Engineer: The target is a bacterial DNA topoisomerase type IA zinc finger domain-containing protein.

Target sequence: MHPRKKPNLATPVCPYCGRDAVLRPAEYVYGNDTITAGSMLYVCSGYPDCNSYVGVHRGTKKPMGSLADKELRNKRIRAHRAMNRLIESGYMCKNGVYAWLSCSLNLPLKETHIGCFSDYMCEQTIMECERVLENWKGKRAA

Starting minibinder sequence: MSLEEEMERMLKFASSILDRKEVRKLKRALKKAKSIKEQQRALKDALEENGDDPEEILHLFEKGDSANLEDYN

Analyst: All structures and binding effects here are computed, not measured, and may be mistaken.

Engineer: The first trial is Glu55Phe, in binder helix 4. The glutamate lies against target Tyr30, Thr36, Ser39 and Leu41 and hydrogen-bonds to Ser39. What happens?

Analyst: Predicted affinity rises sharply, and the replacement is carried forward. Phenylalanine gives up the hydrogen bond but keeps those neighbours and adds target Gly55 and Met64. A ring probably suits this largely nonpolar patch better than a charge, which is costly to bury.

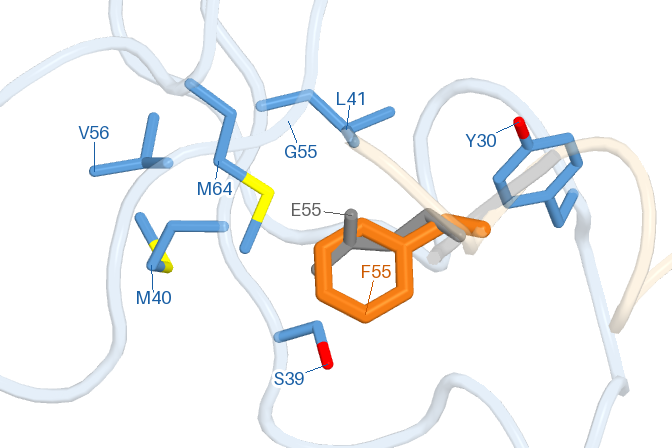
Glu55Phe, with the old side chain gray, the new one orange, and target Tyr30, Ser39, Leu41, Gly55 and Met64 among the blue residues. Throughout, dashed lines are the polar contacts of just the one model drawn; the text follows the consensus of the predictions, so the two can differ.

Engineer: Building on that, what about Tyr72Trp in helix 5, where tyrosine touches target Asn74?

Analyst: The modelled interaction is essentially unchanged, so tyrosine stays. Tryptophan reaches target Ile77 as well as Asn74, but the extra contact apparently adds little.

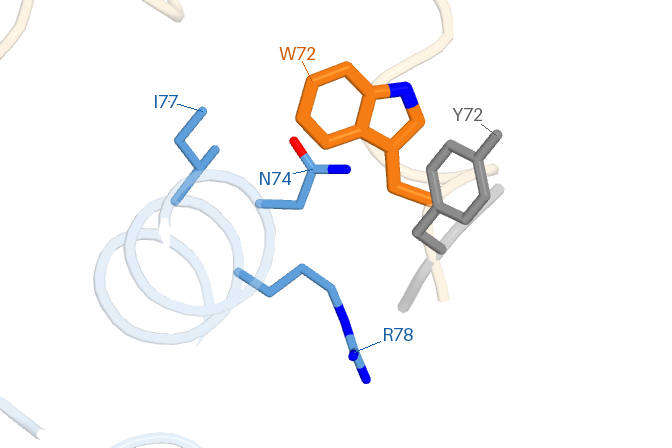
Tyr72Trp beside target Asn74, Ile77 and Arg78.

Engineer: Binder Glu48, in helix 3, forms a salt bridge with target Arg58. How does Glu48Tyr fare?

Analyst: It is expected to be a weaker binder. Tyrosine rests against target Arg58 and Met64 and hydrogen-bonds to the Val56 backbone, which seemingly cannot repay the lost charge pairing.

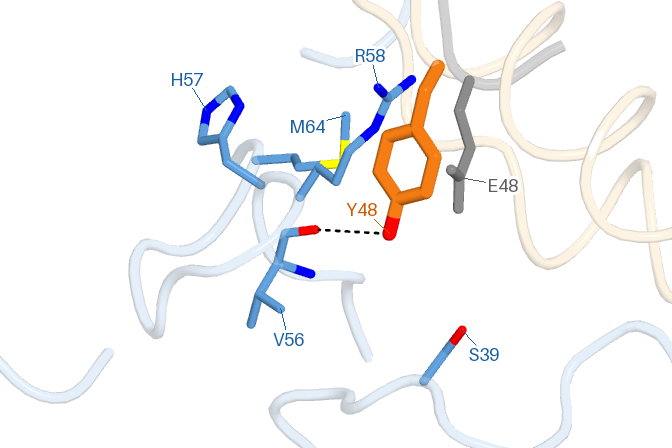
Glu48Tyr with target Val56, Arg58 and Met64.

Engineer: In the same helix, Gln40 hydrogen-bonds to target Thr34 and contacts Ile35. What does Gln40Tyr do?

Analyst: Predicted affinity falls steeply. Tyrosine keeps the contact with target Ile35 but not the bond to Thr34, and hydrogen bonds elsewhere to target Ala37, Asn84 and Gly115 disappear. The bulky ring may disturb how the binder sits.

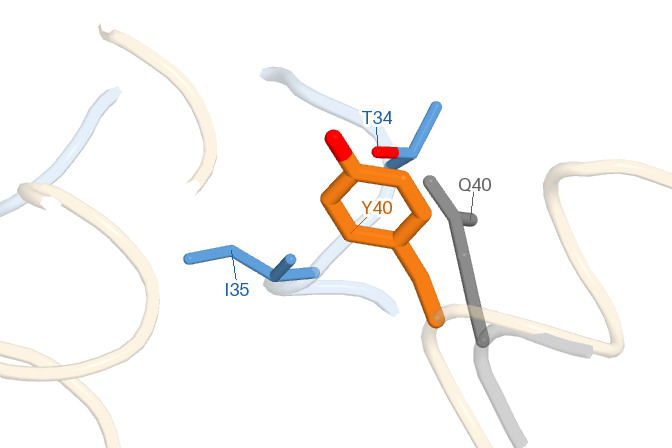
Gln40Tyr next to target Thr34 and Ile35.

Engineer: And Phe55Arg, replacing the ring that sits among target Tyr30, Leu41 and Met64?

Analyst: The modelled interaction gets much weaker. No reliable bound arrangement emerges, so the new contacts are unknown. As with glutamate, a charged group probably suits this patch poorly.

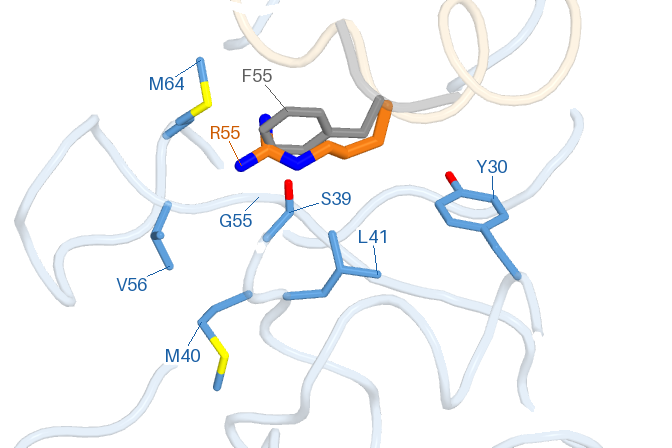
Phe55Arg amid target Tyr30, Ser39, Leu41 and Met64.

Engineer: Binder Glu62, in helix 4, sits near the like charge of target Asp33 and hydrogen-bonds to the Thr34 side chain and the backbone of Thr34 and Ile35. What comes of Glu62Arg?

Analyst: A much weaker binder is expected. Arginine gains a salt bridge to target Asp33 but loses those hydrogen bonds, and binder Glu48 no longer pairs with target Arg58. Accepting hydrogen bonds from this target loop probably matters more than complementing its charge.

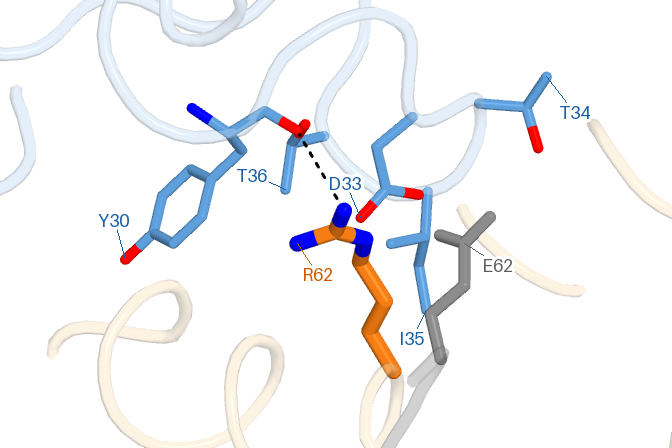
Glu62Arg beside target Asp33, Thr34 and Ile35.

Engineer: What about Glu48Gly, at the helix 3 position paired with target Arg58?

Analyst: Predicted affinity falls a long way, and the binder cannot be placed with confidence. Glycine, like tyrosine, cannot form the salt bridge, and its flexibility may also destabilize the helix.

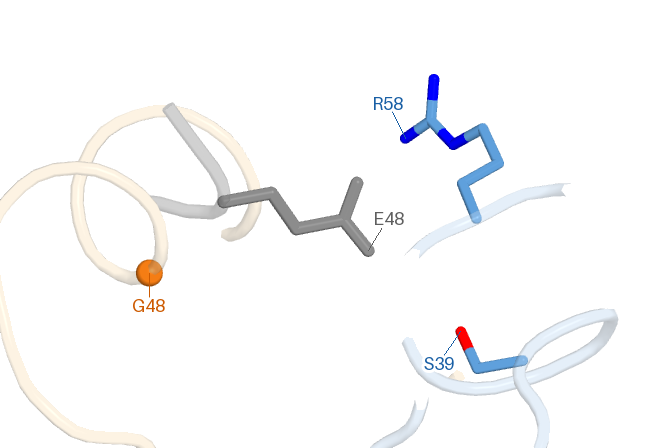
Glu48Gly laid onto the earlier design's pose, with target Ser39 and Arg58.

Engineer: Binder His59, in helix 4, contacts target Tyr30 and Asp33 and hydrogen-bonds to the latter. How does His59Leu compare?

Analyst: It is expected to be a far weaker binder than the best design so far. Leucine finds no lasting contact with the target. The site seems to need a polar ring that can both meet the tyrosine and bond to the aspartate.

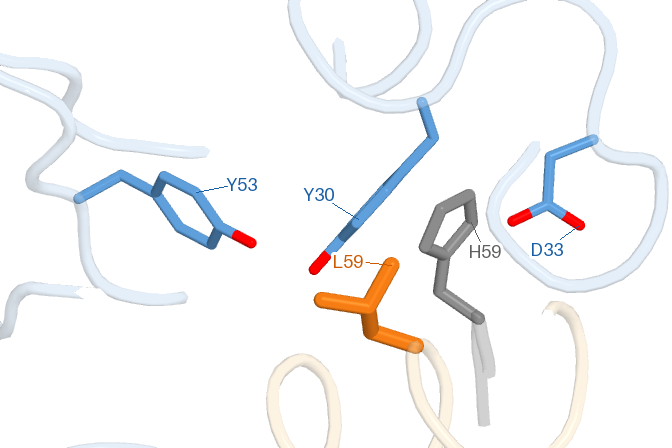
His59Leu near target Tyr30, Asp33 and Tyr53.

Engineer: In helix 1, binder Ser15 hydrogen-bonds through its backbone to target Asn84. What follows from Ser15Asp?

Analyst: Predicted affinity falls. The backbone bond survives, and binder Leu69 gains contact with target Arg81, so the contacts don't explain the decline.

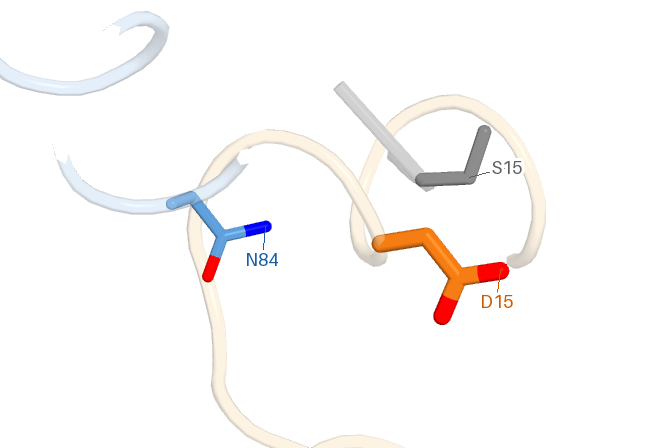
Ser15Asp with target Asn84.

Engineer: Ile57Asn changes a helix 4 residue that leans on target Ile77. What is the effect?

Analyst: The modelled interaction becomes far weaker. Asparagine has no stable partner, and the binder shifts, gaining contacts at target Asp33 and Thr34 while its Asp19 loses the salt bridge to target Lys94. The paired isoleucines probably act as a hydrophobic anchor.

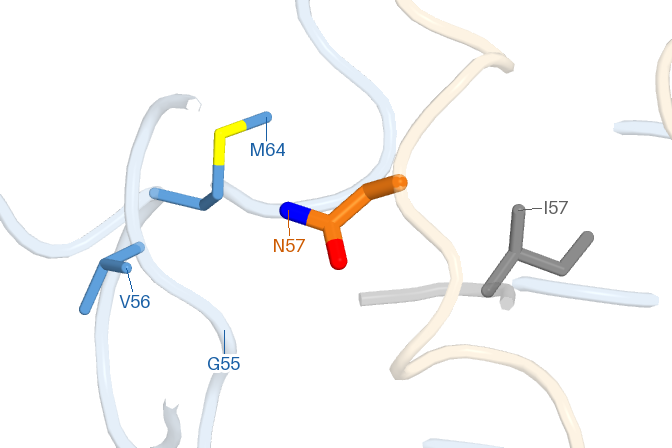
Ile57Asn, with the old binder laid onto the new pose, beside target Gly55, Val56 and Met64.

Engineer: Next door, binder Glu56 hydrogen-bonds to target Tyr30 and Tyr53, touches Ile77 and forms a salt bridge with Arg73. What about Glu56Leu?

Analyst: A weaker binder is expected. Leucine still lies against target Arg73 and Ile77, and its backbone still bonds to Tyr30. The salt bridge and side-chain hydrogen bonds are gone, which likely accounts for the cost.

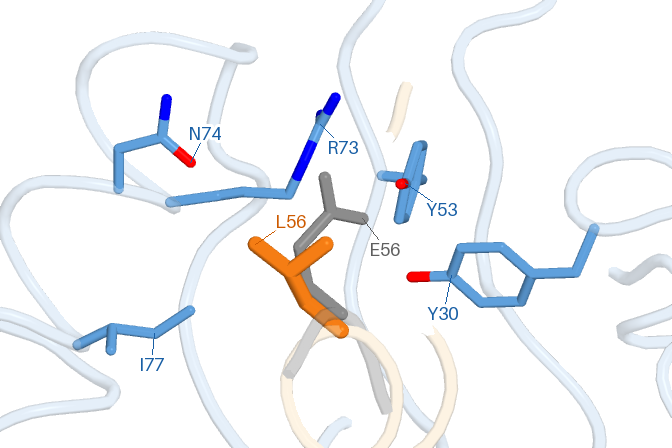
Glu56Leu among target Tyr30, Tyr53, Arg73 and Ile77.

Engineer: Binder Phe61, also in helix 4, only grazes target Ile35. How does Phe61Leu do?

Analyst: Predicted affinity falls. Leucine makes no persistent target contact, and binder Lys44 and Asp52 lose hydrogen bonds, though other contacts appear. The ring may support the interface indirectly, by shaping the binder.

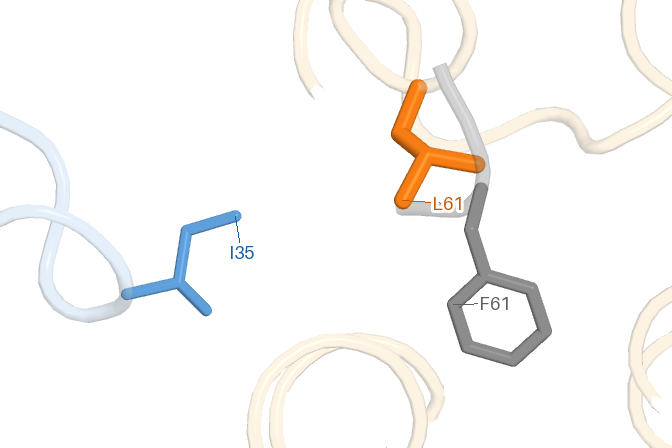
Phe61Leu beside target Ile35.

Engineer: What does Gln40Val do at the helix 3 site facing target Thr34 and Ile35?

Analyst: The modelled interaction gets weaker. Valine retains target Ile35 but loses the bond to Thr34. Its short, branched side chain may fit both the site and the helix less well.

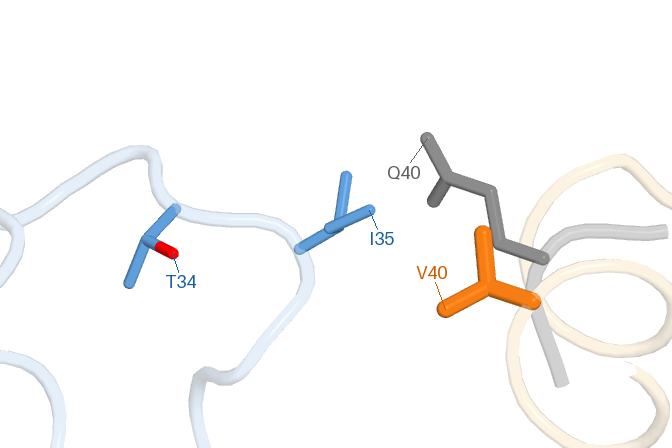
Gln40Val with target Thr34 and Ile35.

Engineer: Binder Asp52, in the loop before helix 4, touches target Ile114 and hydrogen-bonds to His80, His113 and the Gly115 backbone. What happens with Asp52Thr?

Analyst: Predicted affinity falls greatly. Threonine merely brushes target Met64 and His80. Its hydroxyl presumably cannot reproduce the network organized around the carboxylate.

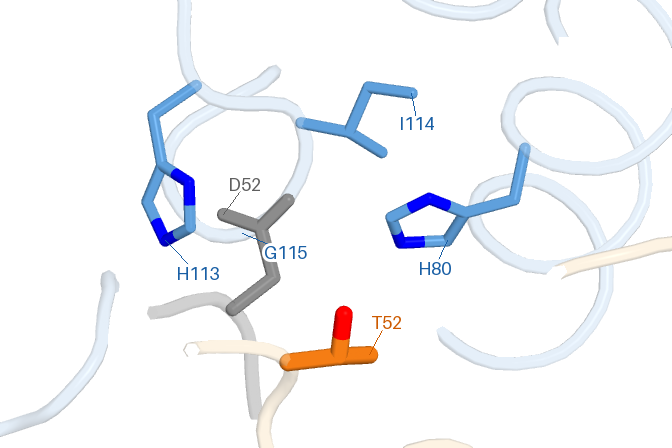
Asp52Thr near target His80, His113, Ile114 and Gly115.

Engineer: And Ile17Leu in helix 1, where isoleucine rests on target Arg81?

Analyst: This is expected to be a stronger binder, and Ile17Leu joins Glu55Phe in the best design so far. Leucine contacts target His80 as well as Arg81, and its backbone bonds to His80. Binder Asp71 and Tyr72 also gain contacts, although Glu56 loses some. Moving the branch farther from the backbone may let the residue settle against the target helix.

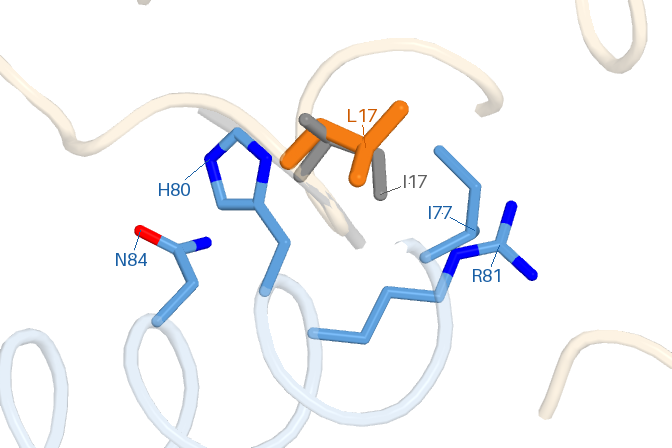
Ile17Leu alongside target Ile77, His80, Arg81 and Asn84.

Engineer: In that design, binder Gln40 still bonds to target Thr34 and touches Ile35. What about Gln40Glu?

Analyst: Predicted affinity holds about level, so glutamine stays. Like tyrosine and valine, glutamate keeps target Ile35 and loses the Thr34 bond. That suggests a glutamine-like size and shape matter more than the bond itself.

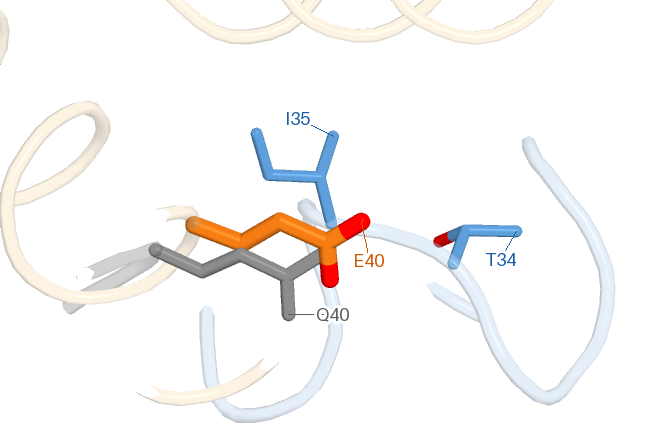
Gln40Glu beside target Thr34 and Ile35.

Engineer: How does Glu62Lys fare, replacing the glutamate that bonds to target Thr34 and Ile35 near Asp33?

Analyst: The modelled interaction gets much weaker. Lysine touches target Asp33 and Ile35 but loses the hydrogen bonds. Like arginine, its side chain cannot accept hydrogen bonds from this loop's backbone, which probably explains the loss.

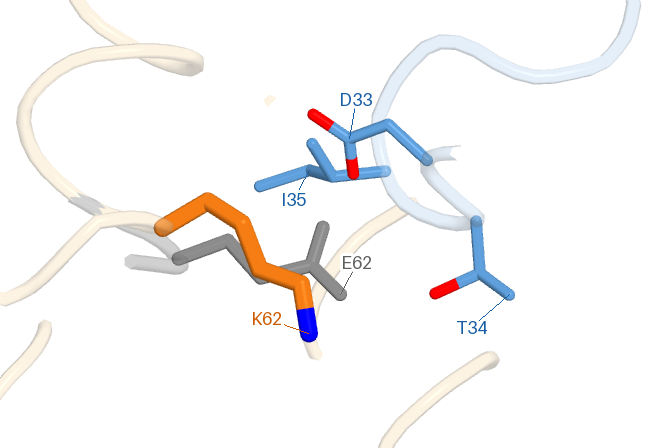
Glu62Lys with target Asp33, Thr34 and Ile35.

Engineer: Which design ranks best overall?

Analyst: Glu55Phe + Ile17Leu, which is expected to be a much stronger binder than the start and has a confidently predicted interface.

Its sequence: MSLEEEMERMLKFASSLLDRKEVRKLKRALKKAKSIKEQQRALKDALEENGDDPFEILHLFEKGDSANLEDYN

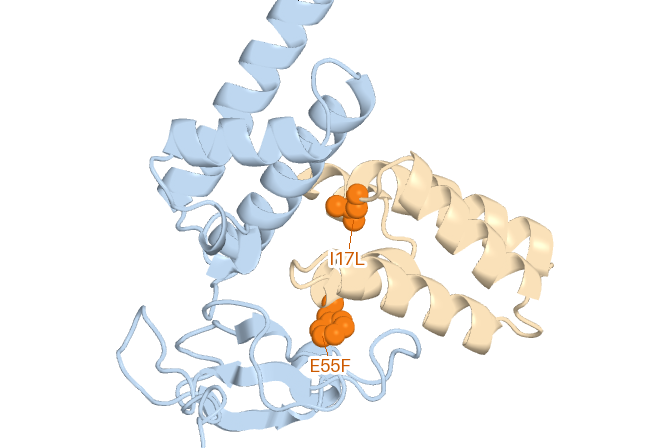
The whole final complex, with the target pale blue, the binder pale orange, and binder Leu17 and Phe55 as orange spheres.

Engineer: What does this target want from a binder?

Analyst: The predictions favor hydrophobic anchors: phenylalanine at binder position 55 against target Tyr30, Leu41 and Met64, isoleucine at 57 against target Ile77, and leucine at 17 against target His80 and Arg81.

Around them, they favor specific polar partners: binder Glu48 for target Arg58, binder Asp52 for the target's Gly115 region, binder Glu56 for target Arg73, and binder His59 and Glu62 for the target loop from Asp33 to Ile35. Binder position 40 takes glutamine or glutamate, 72 takes tyrosine or tryptophan, and 61 prefers phenylalanine to leucine.

In the binder, the predictions disfavor charge at 55, positive charge at 62, aspartate at 15, tyrosine or valine at 40, and trading those polar partners for nonpolar contact alone.